# Designing a minibinder against a Neisseria DUF4440 protein

The target is a DUF4440 domain-containing protein from Neisseria.

Target sequence: MKSALYTLLLSAVFIPLNVHAAPADDEALKQLATVFHNARATGNAKSFADAAYISPEYCTSTQSLEECRTSMAEYLALGWENPNDRWKKNFTVQRIEYGNKKNQAVIHTTTTSVNGQPLIVRWKAIKIDGKWLSDNLGVEVDDAP

Starting binder sequence: MSVVEKARELADLARSAKKTFPDMSEEEREEIKEELRERAKEVIPLYERNGDEEDYLGDSLFGGLILIVARVLRID

Here is the predicted structure of the unmutated complex.
């Protein structure tokens, strides 16, 4: 029965081993997307900024990271003031795209605006010291067809 | 004016302000800061929804626009 053992080895060899992310990374990124969508659905810019990595060059040398985050959130909140621009809390993670660097990812989600417009949303994420965070507040939103 | 053009103008204003703020009075700086804040109310939700991968904004990320402008607003 050499063919049965050979078949098992061939099956193992042909399984795509493009698994470079641990199951814990997938779960953490889905939880992060929940934070992002809750923040946008409620206009809570502070909760979004608190879940972000901010590159040091974007903060002044005299600010703590927390002061920098607060400042970013205050500016972002100006753009999130309009209740007609809110999103519904319900969303779907469509896929997680990992970058060439294993500490980078894009979370692809879909949701709906409060006015019923379907949205495609791409959230940039980065893993810093074992924790997934927004990558410098990176998000791109498209109206879905 | 398209949303991309509005976002580009906002980024240009912020980048220009960063370079020129040291030579300005506190009153002049505050006038520019107030314009940045007022434009944010229009531009942020438009760009978030309809932004594209324009090279003008570097990696063309909404976060990059926010961070550039927020940095300028913190200059005293």
């Amino acid at each position: 029965m050499k063919s049965a053992l050979y078949t098992l080895l061939l099956s193992a060899v042909f399984i795509p081993l493009n698994v470079h992310a641990a199951p814990a990374d997938d779960e953490a990124l889905k939880q992060l997307a929940t934070v992002f969508h809750n923040a946008r659905a409620t206009g809570n810019a502070k909760s979004f900024a608190d879940a972000a990595y901010i590159s040091p060059e974007y903060c002044t040398s005299t600010q703590s990271l927390e002061e920098c985050r607060t400042s970013m959130a205050e500016y972002l909140a100006l753009g999130w003031e309009n209740p007609n621009d809110r999103w519904k809390k319900n969303f779907t993670v469509q896929r997680i795209e990992y970058g060439n660097k294993k500490n980078q990812a894009v979370i692809h989600t879909t949701t709906t605006s409060v006015n019923g417009q379907p949205l495609i949303v791409r959230w940039k994420a980065i893993k810093i010291d074992g924790k997934w965070l927004s990558d410098n507040l990176g998000v791109e939103v498209d109206d879905a067809p | 004016m398209s949303v991309v053009e509005k976002a580009r103008e906002l980024a240009d204003l912020a980048r220009s302000a960063k370079k020129t703020f040291p030579d300005m009075s506190e009153e002049e700086r505050e006038e520019i800061k107030e314009e940045l804040r007022e434009r944010a109310k229009e531009v942020i939700p438009l760009y978030e929804r309809n932004g594209d991968e324009e090279d003008y904004l570097g990696d063309s990320l909404f976060g990059g626009l926010i961070l550039i402008v927020a940095r300028v607003l913190r200059i005293d």

Every structure and binding outcome here comes from prediction, not measurement.

## 1. D59E+G63F+A70M

Assuming the binder acquires D59E+G63F+A70M, the complex is predicted to be less stable than with the starting design. On the binder's third helix, A70 rests against target M72, G63 grazes target N136 and L137, and D59 has no lasting partner. All three swaps add bulk, but the variant cannot be placed reliably, so the cause is unclear. The starting design remains the running best.

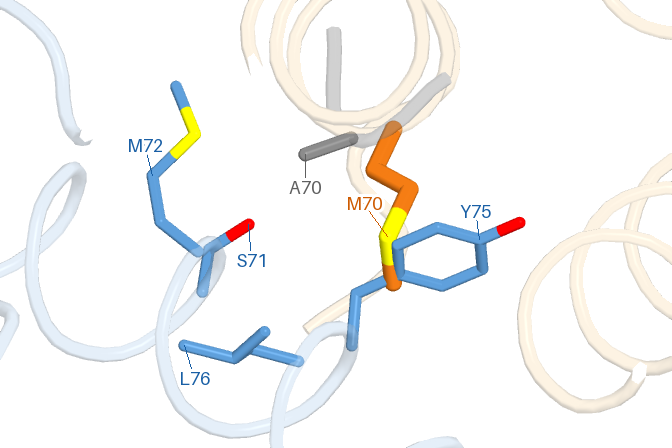
A70M is overlaid on the earlier pose, with the old side chain gray, the new one orange, and target S71, M72, Y75 and L76 blue. The close-ups each come from a single predicted structure, whose polar contacts are dashed; the text goes by what most predictions agree on, which may be fewer bonds.

## 2. A40G+L67I+A70I

Under A40G+L67I+A70I, the modelled interaction is disfavoured. Beforehand, binder A40, on the second helix, meets target Y75 and L78, while binder L67 and A70 share target M72. Isoleucine branches close to the backbone and may fit poorly there, though no dependable structure confirms this.

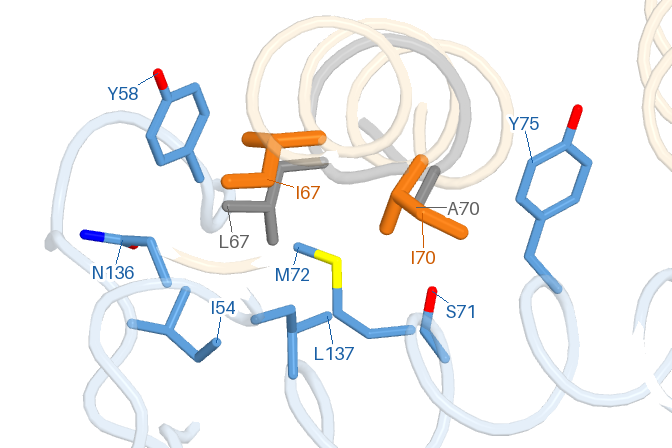
L67I and A70I are overlaid on the earlier pose near target I54, Y58, M72 and N136.

## 3. A40L+P45S+E48K

Binding-wise, A40L+P45S+E48K is predicted to be impaired. In the running best, binder E48 forms a salt bridge with target R40, and binder P45 lies against target G79. Lysine would put a positive charge beside that arginine. Repulsion is plausible, but the new pose is uncertain and the other swaps may contribute.

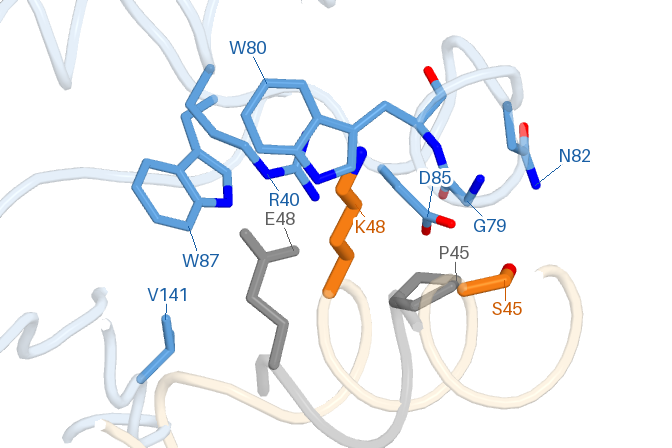
E48K and P45S are overlaid on the earlier pose near target R40, G79, W80 and V141.

## 4. I44T+R49K+R74F

With I44T+R49K+R74F introduced, predicted affinity falls. Originally, binder I44 covers target Y75, L76 and G79, binder R49 leans on target V141, and binder R74 hydrogen-bonds to target Q63 and S71. The new contacts are unresolved, but threonine offers less nonpolar surface and a phenyl ring cannot replace those hydrogen bonds.

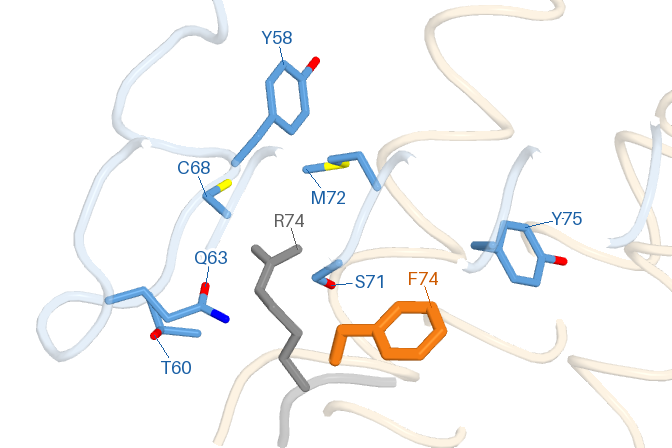
R74F is overlaid on the earlier pose near target Q63, C68 and S71.

## 5. K41L+E48Q+G63Y

If the binder takes on K41L+E48Q+G63Y, the complex is expected to be less stable. The swaps remove the charges of binder K41, beside target L78 and E81, and binder E48, paired with target R40. Lost charge complementarity could matter, but without a trustworthy pose it cannot be separated from the added tyrosine.

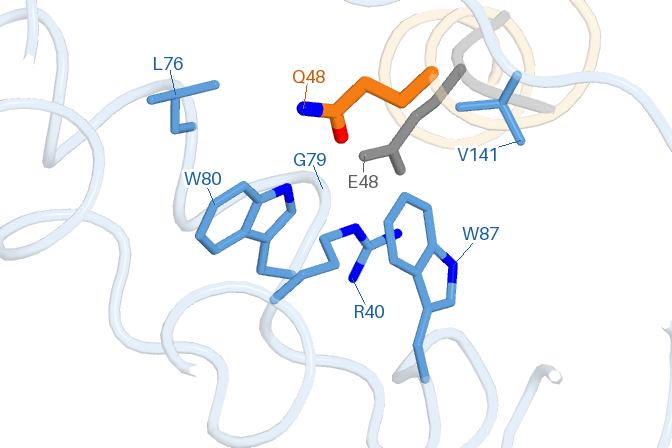
E48Q is shown with target R40, W80 and V141.

## 6. L61G+V69E+R74M

Under L61G+V69E+R74M, the computed interaction is disfavoured. Binder L61 has no regular target partner, but V69 sits against target Y75, where a carboxylate would be costly to bury. Methionine also lacks the group that binder R74 uses to hydrogen-bond to target Q63 and S71. Both explanations are inferences, since no clear binding arrangement emerges.

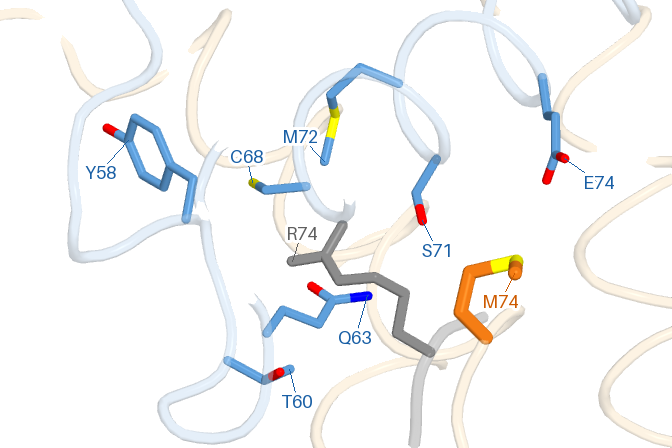
R74M is shown with target Q63, S71 and E74.

## 7. A40G+D59E+G63F

Predicted binding is improved in the A40G+D59E+G63F variant. Where binder G63 only brushed the surface, F63 now nestles among target Y58, M72, N136 and L137. Binder G40 makes only light contact, and E59 has no steady partner. The pose shifts, taking binder F62 off target L76 and V139, and binder L67 off target I54.

An aromatic ring filling a largely nonpolar patch is a likely benefit. Yet variant 1 also contains D59E+G63F, so context matters; perhaps the smaller residue at binder position 40 permits the shift. All three swaps enter the running best.

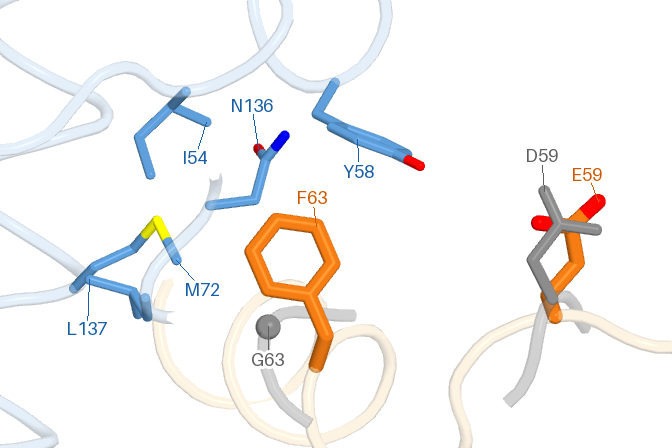
G63F and D59E are shown near target Y58, M72, N136 and L137, with the old binder overlaid on the new pose.

## 8. S60K+L67N

With S60K+L67N introduced, predicted affinity rises sharply. Binder S60 has no consistent contact, whereas K60 reaches target Y58, plausibly laying its long carbon chain on the ring. Binder N67 trades leucine's packing against that tyrosine for a hydrogen bond to its backbone, and also touches target M72.

Elsewhere, binder F63 and I66 gain target L76, and binder L10 gains target Y75. The third helix may be better seated, though neither swap is tested alone. Both are carried forward.

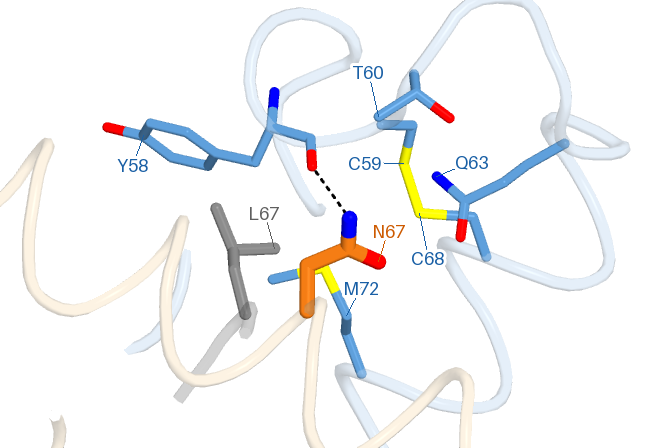
L67N is shown with target Y58, C59, T60 and M72.

## 9. R49F+D52Y+F63P

Assuming the binder acquires R49F+D52Y+F63P, the modelled complex is far less stable. Binder R49 had a salt bridge to target D143, which phenylalanine cannot make, while loop residue D52 only skimmed target E140. Proline removes the binder's well-packed F63 ring and may distort its helix. The variant has no credible pose to distinguish these effects, and it is dropped.

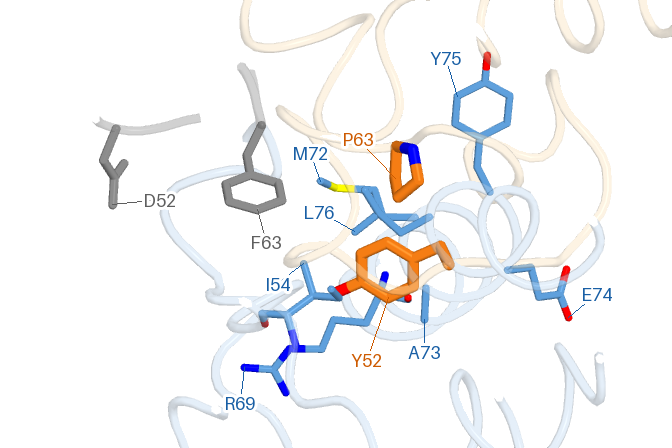
F63P and D52Y are overlaid on the earlier pose, with target I54, M72, Y75 and L76.

## 10. R49Q+V69L+A70V

Under R49Q+V69L+A70V, interaction is predicted to be strongly disfavoured. The charge that pairs with target D143 again disappears. Binder V69, against target Y75, and binder A70, against target S71 and M72, both grow and might crowd the helix. The resulting geometry is too uncertain to tell.

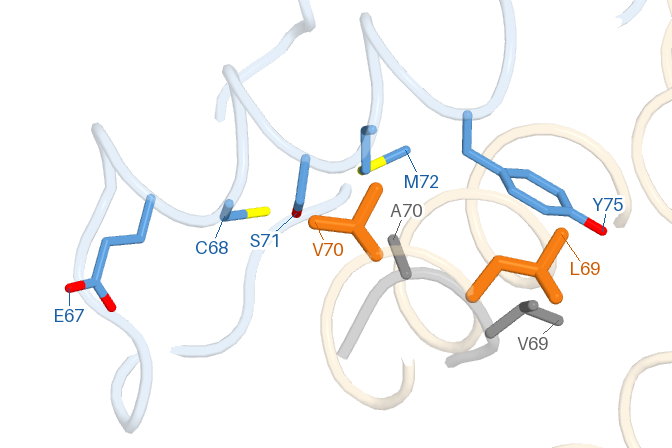
A70V and V69L are overlaid on the earlier pose near target S71, M72 and Y75.

## 11. I44V+D52E+K60G

Binding-wise, I44V+D52E+K60G is computed to be severely impaired. The shorter binder V44 loses target L76, G60 gives up most contact with target Y58, and E52 brings its negative charge close to target D142. Binder F63 also leaves target L76. New contacts, including a salt bridge from binder R74 to target E74, apparently cannot offset the thinner packing and likely repulsion.

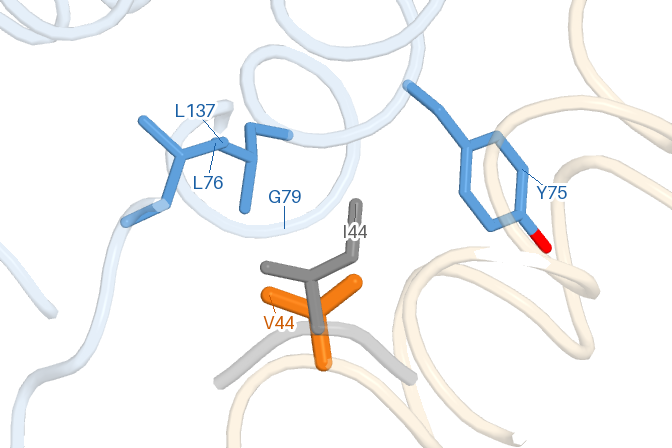
I44V is shown with target Y75, L76, G79 and L137.

## 12. E48Q+F62N

With E48Q+F62N introduced, expected affinity falls steeply. In the running best, binder E48 pairs with target R40 and shares a backbone hydrogen bond with target V141, while binder F62 hardly reaches target L76. Glutamine could keep the backbone bond but not the salt bridge. Together with variants 3 and 5, this suggests the charge matters, although none isolates it or yields a reliable pose.

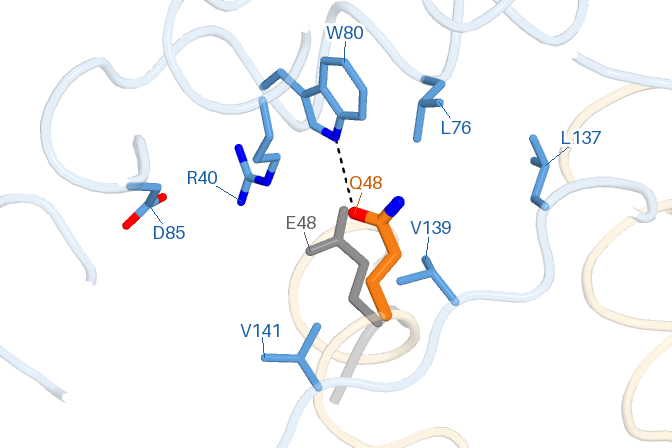
E48Q is shown with target R40, W80, V139 and V141.

## 13. R37Y+Y47A

If the binder takes on R37Y+Y47A, the complex is predicted to be much less stable. On the binder's second helix, R37 lies against target L78 and Y47 just grazes target L137. These modest contacts do not explain so large a loss, and the variant's own contacts cannot be established.

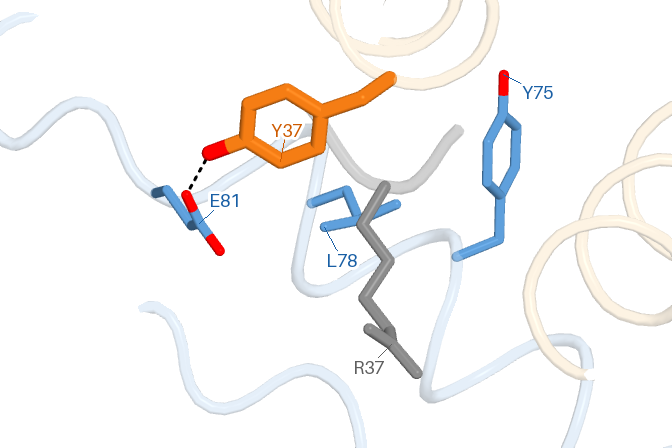
R37Y is shown with target Y75, L78 and E81.

## 14. S16E+I44L+R71K

Under S16E+I44L+R71K, the modelled interaction is heavily disfavoured. Binder position 16, on the first helix, has no steady contact before or after. Binder L44 keeps target Y75 and G79 but loses L76, and binder K71 exchanges packing against target Q63 for a glancing touch on T62. The binder also loses the L10 and G40 contacts with target Y75 and the K60 contact with target Y58. Conservative swaps, it seems, can disturb distant packing.

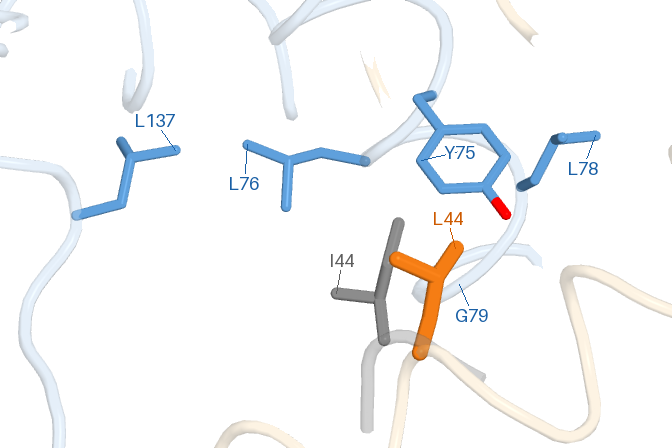
I44L is shown with target Y75, L76, L78 and G79.

## 15. F62M+A70M+R71K

Predicted binding is improved in the F62M+A70M+R71K variant. Binder M62 settles against target Y75, replacing a marginal contact with L76. Binder M70 spans target S71, E74 and Y75, where alanine met S71 and M72, while binder K71 has no lasting partner. Binder Y47 gains a hydrogen bond to the target L137 backbone, and binder E59 meets target Y58 and N136. Losses include the salt bridge from binder K41 to target E81.

Flexible methionines may mould well around target Y75. A70M and R71K each appear in an earlier losing variant, however, so the credit belongs to the combination, which joins the running best.

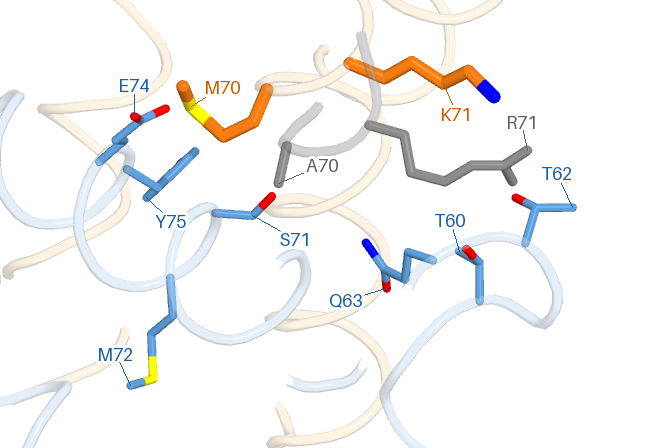
A70M and R71K are shown with target Q63, S71, E74 and Y75.

## 16. K41R+I44L+P45Y

With K41R+I44L+P45Y introduced, computed affinity falls sharply. Binder R41 keeps target L78 and adds G79, binder L44 retains target Y75 and L76 and adds a backbone hydrogen bond, and binder Y45 finds no partner. These local contacts do not explain the decline. Farther away, binder V69 loses target Y75, and binder M70 and R74 lose packing against target S71, suggesting a less well-seated third helix. The swaps are not kept.

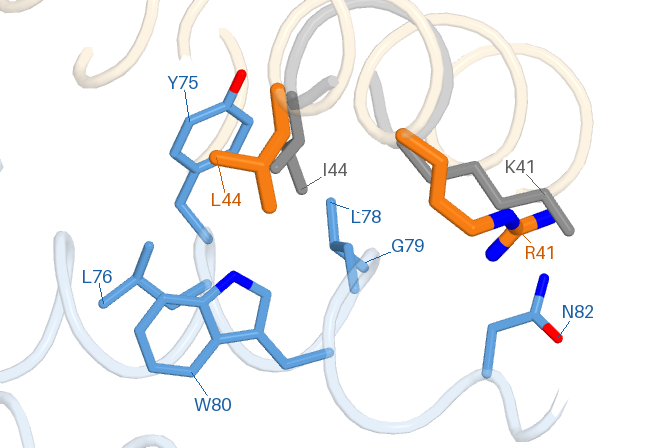
I44L and K41R are shown with target Y75, L76, L78 and G79.

## What this target wants from a binder

The best design overall is variant 15, carrying A40G+D59E+S60K+F62M+G63F+L67N+A70M+R71K. It is predicted to bind far better than the start, with a confidently modelled interface.

Final binder sequence: MSVVEKARELADLARSAKKTFPDMSEEEREEIKEELRERGKEVIPLYERNGDEEDYLGEKLMFGLINIVMKVLRID

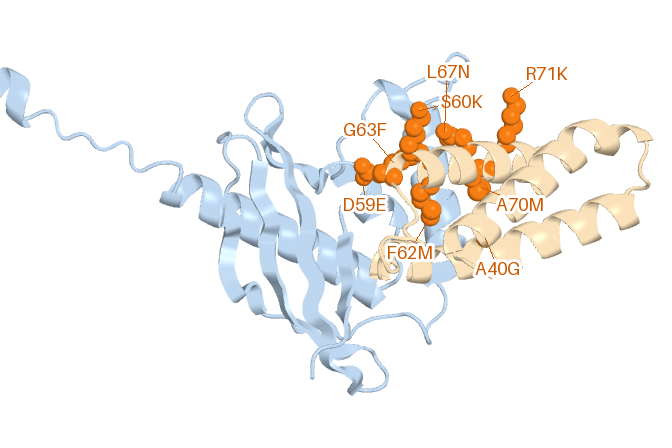
The final complex shows the target in pale blue and the binder in pale orange, with side chains that differ from the start as orange spheres.

The predictions favour a nonpolar core built from the binder's second and third helices. An aromatic F63 fills the patch formed by target I54, Y58, M72, N136 and L137. Binder I44, M62, L65, I66, V69 and M70 gather around target Y75, with a small G40 close enough for a backbone hydrogen bond.

Around this core, they favour matched polar partners. Binder E48, R49 and R74 form salt bridges with target R40, D143 and E74, respectively. Binder N67 and Y47 hydrogen-bond to the target backbone at Y58 and L137, and the long side chains of binder E59 and K60 rest against target Y58.

The predictions argue against removing the charges at binder positions 48, 49 and 74, replacing I44 even with valine or leucine, or putting glycine at 60, proline at 63 or an acid at 69. Because every swap is tested alongside others, these preferences are best applied as combinations that fit a particular pose.